Antibody Fv design against a Paracoccaceae fibronectin-binding protein

A tryptophan in one of the target's strands is the landmark of this site, lying with a tyrosine and an isoleucine against the starting antibody's CDR-H3 loop. The target is a fibronectin-binding protein from Paracoccaceae, possibly a single domain of it, and the binder is a 239-residue Fv. Every structure and effect described here comes from computational prediction, and none is measured.

Target: MDKFRRGMLVALAALPLVQGAQAQGVGLSGAYVAYGLNPDGSAYQGDVTIIHAGQSVAMTWRIGNDTYRGEGTLEGRVLSVNWGDGQPVIYVVMPNGALHGTWADGTALEKLVPD

Starting Fv: VH: QVQLVQSGAEVKKPGSSVKVSCKASGGTISNHLIGWVRQAPGQGLEWVGSVFAFFDVINYARKFQGRVTITADKSSNIAYMELTSLRFEDTAVYYCARLVLVPPFASPEQRKGLMEVWGQGTTVTVSS VL: QSALTQPPSASGSPGQSVTISCTGTYNDIGGGETVSWYQQHAGKVPKLMIFENSNRPSGVPDRFSGSKSGNTASLTVSGLQAEDEADYYCSSRDSTTGAYVFGGGTKLTVL

Numbering runs sequentially along each chain and follows no antibody scheme. Binder residues carry the prefix VH or VL, and residues without a prefix belong to the target. Each candidate is made from, and compared with, the best design so far, called the template.

In the starting model, CDR-H1 meets target Y35 and Q45, while CDR-H2 covers Y35 to L37 and L109 to K111. CDR-H3 runs along S42 to Q45 and reaches I63, Y68, W83 and W103. VL sits beside the target loop containing P39 and D40.

Candidate 1. With VH F52Y, VH F55N and VH P103L, computed binding goes down sharply. In the template, VH F52 rests on target L37 and A43, VH F55 spreads over Y35 to L37 and L109 to K111, and VH P103 touches I63. The candidate has no reliable placement on the target, so its new contacts are unknown. Added polarity in CDR-H2 or a less rigid CDR-H3 could be responsible, but the edits cannot be separated.

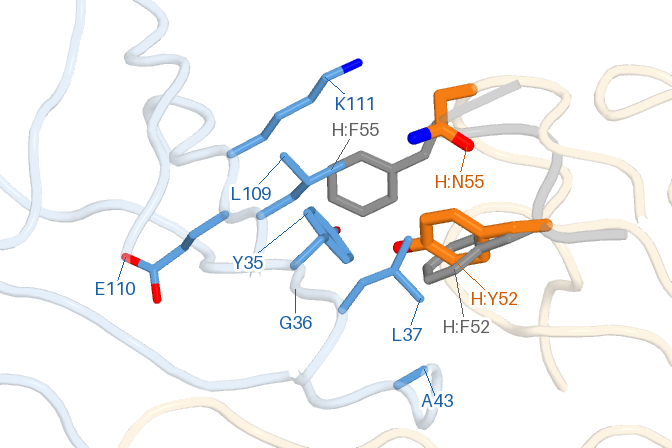
VH F55N and VH F52Y, laid onto the template's pose near target Y35, L37, A43 and K111, with old side chains gray, new ones orange and target residues blue. These views use one predicted model apiece and draw its polar contacts as dashes; the description keeps to bonds found in a majority of the models.

Candidate 2. The combination of VH F55V, VH V57P and VH L101K is predicted to diminish binding greatly. VH F55 and VH V57 share target L37 in the template, and VH L101 lies along A43, Y44 and Q45. No dependable complex emerges after the edits. Valine shortens the reach of VH 55, proline restricts the backbone, and lysine brings charge to an uncharged stretch of the target; any of these may contribute.

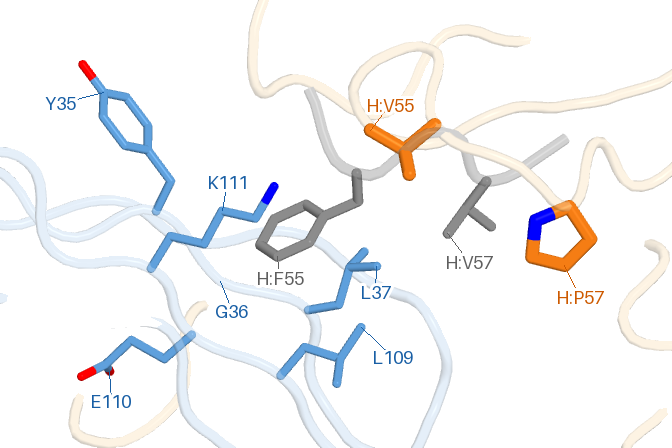
VH F55V and VH V57P, laid onto the template's pose beside target Y35, G36, L37 and K111.

Candidate 3. VH N31S, VH F52I and VH V100W together make the modelled interaction much weaker. Before the edits, VH N31 leans on target Y35 and forms a backbone hydrogen bond with Q45, VH F52 covers L37 and A43, and VH V100 only grazes A43. The resulting pose is too uncertain to interpret. Two contacting side chains shrink while a peripheral one grows considerably, so both lost packing and crowding are plausible.

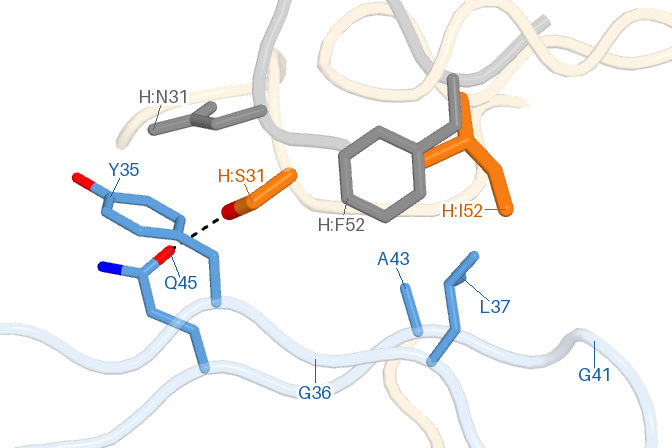
VH N31S and VH F52I with target Y35, L37, A43 and Q45.

Candidate 4. Predicted affinity decreases steeply for VH L33N, VH F55Y and VH L101I. The template's VH L33 brushes target G41 and A43, VH F55 covers the patch around L37, and VH L101 follows A43 to Q45. The edited Fv finds no convincing position. The edits look modest, but two add polar groups where there was only hydrocarbon and the third moves a branch next to the backbone. Their individual costs are unknown.

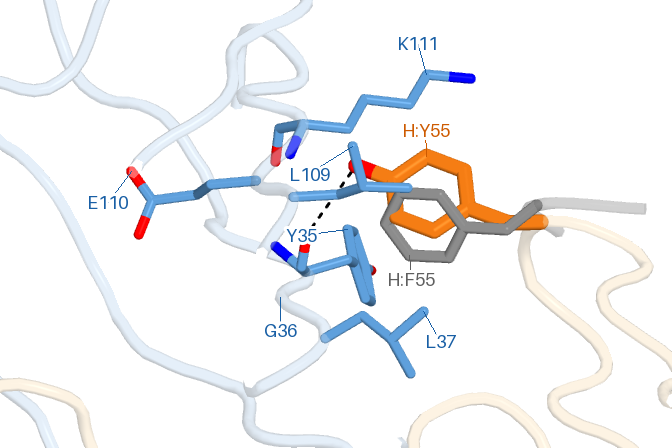
VH F55Y beside target Y35 to L37 and L109 to K111.

Candidate 5. The single edit VH H32D is computed to be highly unfavorable. The histidine hydrogen bonds to target Q45, whereas the aspartate version gives no trustworthy pose. Aspartate is shorter, negatively charged and ordinarily unable to donate a side-chain hydrogen bond. It may fail to meet Q45 or may unsettle CDR-H1 itself.

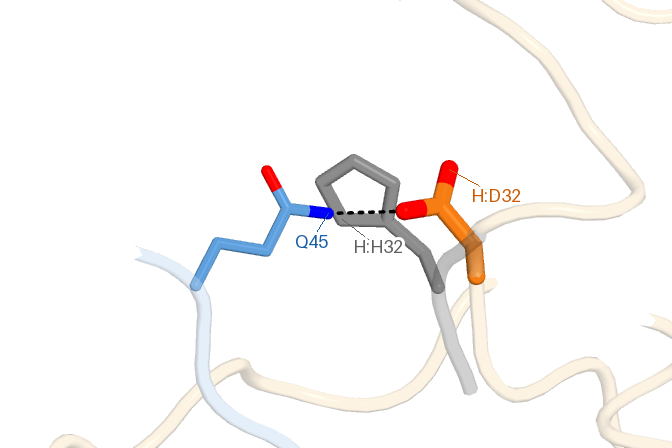
VH H32D and target Q45.

Candidate 6. When VH F55G is the only edit, computed binding falls a long way. Glycine leaves nothing to replace the ring that spans target Y35 to L37 and L109 to K111, and the complex can no longer be modelled with confidence. This suggests that the patch needs a side chain to cover it, although extra flexibility in CDR-H2 could also matter.

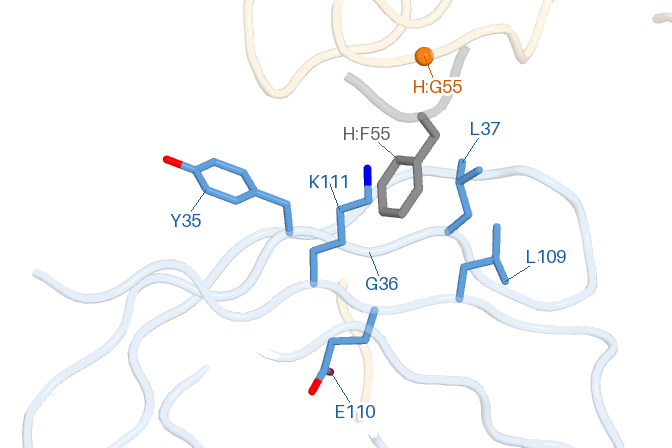
VH F55G, laid onto the template's pose at target Y35 to L37 and L109 to K111.

Candidate 7. The modelled interaction gets far weaker with VH V102Y, VH Q110H and VL R93K. In the template, VH V102 sits against target S42, makes a backbone hydrogen bond with N38 and pairs main chain to main chain with A43. VH Q110 touches N65, while VL R93 lies on D40 and G41 and hydrogen bonds to the backbone of P39 and D40. The candidate's placement is unresolved. Tyrosine may be too large for such a close approach, and lysine lacks arginine's broad hydrogen-bonding group, but no edit is tested alone.

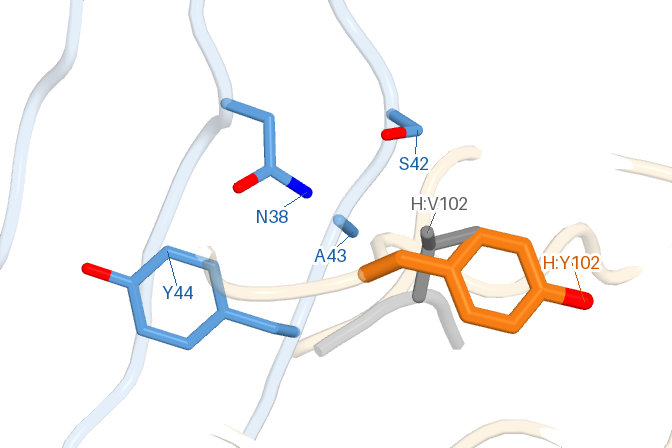
VH V102Y, laid onto the template's pose near target N38, S42, A43 and Y44.

Candidate 8. On its own, VH V102I makes predicted affinity decrease. Isoleucine keeps the valine's hydrogen bonds with target N38 and A43 and its contact with S42. Elsewhere, the bond between VH N31 and Q45 switches from a backbone one to a side-chain one. These contacts do not clearly explain the loss, though there may be little room for an extra carbon beside the paired backbones.

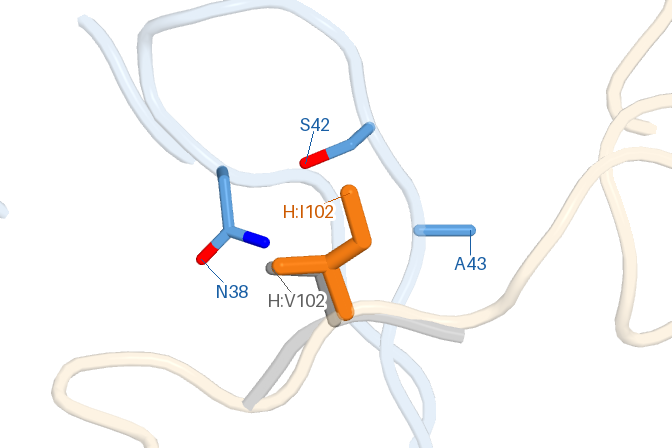
VH V102I with target N38, S42 and A43.

Candidate 9. Pairing VH F54I with VH P104A sends computed binding far down. The template's VH F54 touches target Y35 and K111 and has a backbone hydrogen bond with the latter, while VH P104 nestles among Y44, I63 and W103. No credible pose remains for comparison. Proline offers both a nonpolar ring and a fixed backbone turn, and alanine gives up both, though this candidate alone cannot assign the loss.

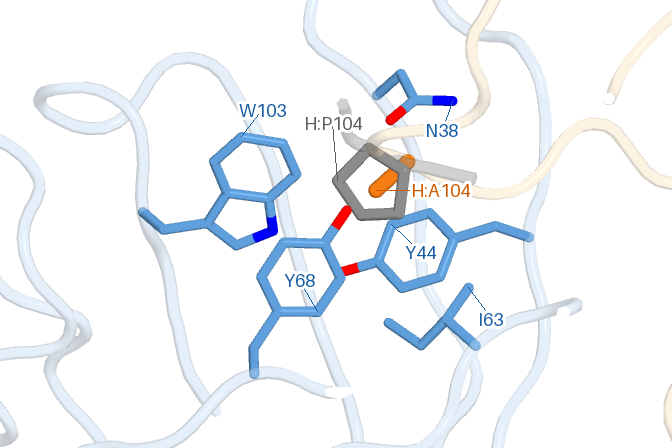
VH P104A among target N38, Y44, I63, Y68 and W103.

Candidate 10. VH F54I combined with VH P108S is predicted to boost binding. Isoleucine preserves the contacts with target Y35 and K111, including the backbone hydrogen bond, and VH 108 has no lasting contact as either proline or serine. VH N31 gains a hydrogen bond to Y35, while VH V57 leaves L37. Neither edit can take sole credit, but the tolerance of isoleucine here points toward VH P104A as the likelier problem in candidate 9. This candidate becomes the template.

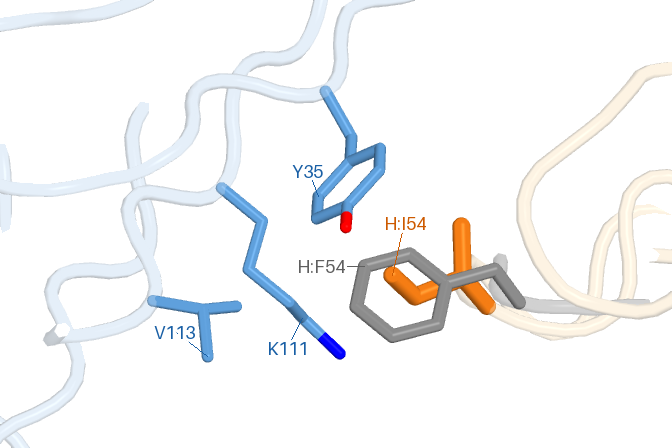
VH F54I next to target Y35, K111 and V113.

Candidate 11. With VH F55L, the modelled interaction gets stronger. Leucine retains target Y35, G36, L37 and K111 but gives up L109 and E110. Around it, VH L33 settles on A43, VH V57 returns to L37, and VH P104 gains a backbone hydrogen bond with Y68. VH N31 loses its bond to Y35, and VH I54 stops packing against K111. A smaller hydrophobic side chain may let the other loops seat better while still covering the patch that glycine leaves bare. The edit is carried forward.

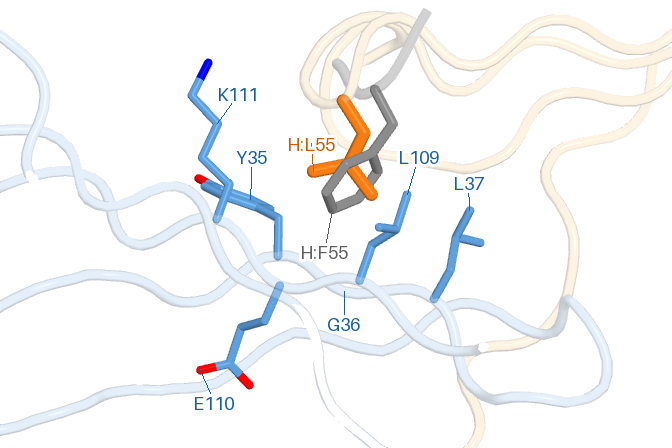
VH F55L against target Y35 to L37 and L109 to K111.

Candidate 12. The lone edit VH Q110E is computed to be unfavorable. In the current template the glutamine has no persistent target contact, and the glutamate makes none either. Contacts therefore offer no explanation, although a negative charge in the vicinity of target D66 could carry a cost. The template is unchanged.

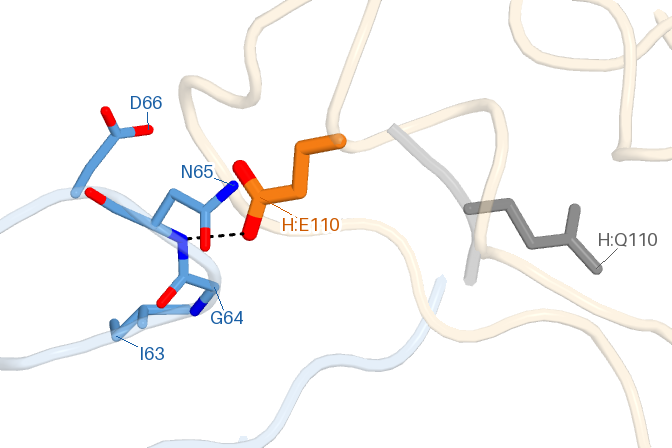
VH Q110E near target I63, G64, N65 and D66, with the template laid onto the candidate's pose.

Candidate 13. For VH L33Q with VH V102I, predicted affinity decreases markedly. The glutamine keeps the leucine's contact with target A43 and adds a hydrogen bond to the G41 backbone, and the isoleucine again reproduces the valine's contacts. However, VH H32 and VH L101 both lose Q45, and VL T34 loses its hydrogen bond to D40. The new bond apparently fails to offset the wider disturbance. VH V102I is already unfavorable in candidate 8, so the glutamine's share is uncertain, and neither edit is kept.

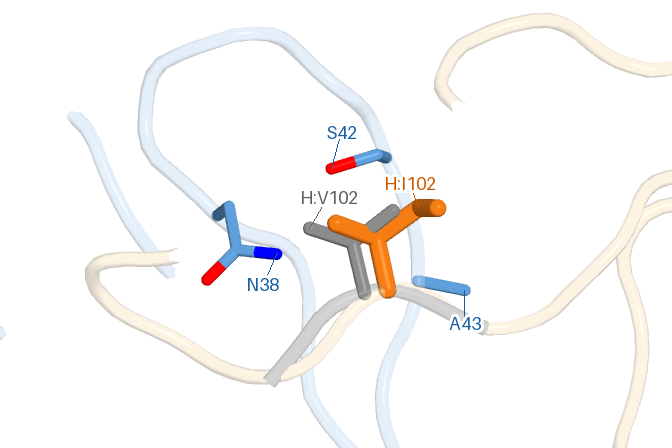
VH V102I alongside target N38, S42 and A43.

Candidate 14. Computed binding goes up with VH V100P, VH Q110E and VH R111K. Proline grazes target A43 just as valine does, the glutamate lies near the like-charged D66, and lysine drops the arginine's faint contact with G64 and N65. VH L33 extends onto L37 and S42, and VH N31 forms a side-chain hydrogen bond to Q45. Meanwhile, VH H32 and VH L101 lose Q45, and VH L55 loses Y35. No edited side chain gains an attractive contact, so a reshaped CDR-H3 is one possible explanation. Since VH Q110E alone is unfavorable, the gain presumably comes from the other edits or from the combination. All three are kept.

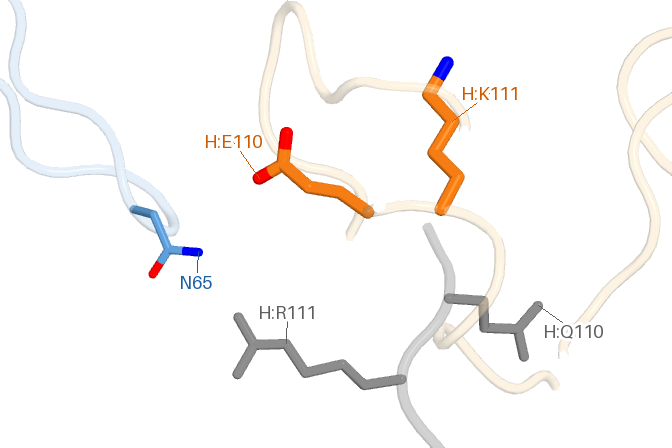
VH Q110E and VH R111K near target N65, with the template laid onto the candidate's pose.

Candidate 14 is the best design overall, with a confidently modelled interface and predicted binding far above that of the start. It carries VH F54I, VH F55L, VH V100P, VH P108S, VH Q110E and VH R111K.

Final Fv: VH: QVQLVQSGAEVKKPGSSVKVSCKASGGTISNHLIGWVRQAPGQGLEWVGSVFAILDVINYARKFQGRVTITADKSSNIAYMELTSLRFEDTAVYYCARLPLVPPFASSEEKKGLMEVWGQGTTVTVSS VL: QSALTQPPSASGSPGQSVTISCTGTYNDIGGGETVSWYQQHAGKVPKLMIFENSNRPSGVPDRFSGSKSGNTASLTVSGLQAEDEADYYCSSRDSTTGAYVFGGGTKLTVL

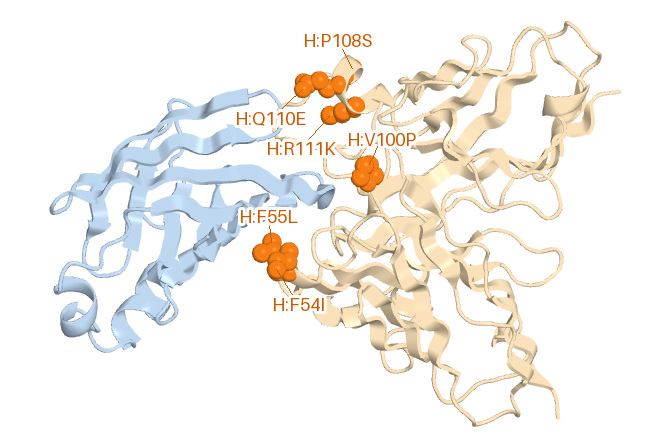
The whole final complex, with the target pale blue, the binder pale orange and side chains that differ from the start as orange spheres.

The predictions favor hydrophobic cover of the target strand from Y35 to L37. VH L33, VH F52, VH L55 and VH V57 gather around L37, while VH I54 rests on Y35 and keeps the backbone hydrogen bond with K111. At VH 55, leucine is preferred to phenylalanine and glycine is strongly disfavored. Asparagine, valine and tyrosine there appear only in unfavorable combinations.

In CDR-H3, the predictions favor valine at VH 102, whose backbone bonds with target N38 and A43, flanked by VH L101 on A43 and Y44. The best design also keeps the nonpolar rings of VH P104 and VH F105 against the cluster of Y44, I63, Y68, W83 and W103. At the edges, it retains polar partners in VH N31 for Q45 and VL R93 for the P39 backbone.

The edits to avoid, on these predictions, are aspartate at VH 32, added bulk at VH 102 and probably alanine at VH 104. Glutamate at VH 110 is disfavored on its own, and the final model still places it near target D66, just as VL E52 sits near D40. Neither like-charge pairing is shown to help predicted binding.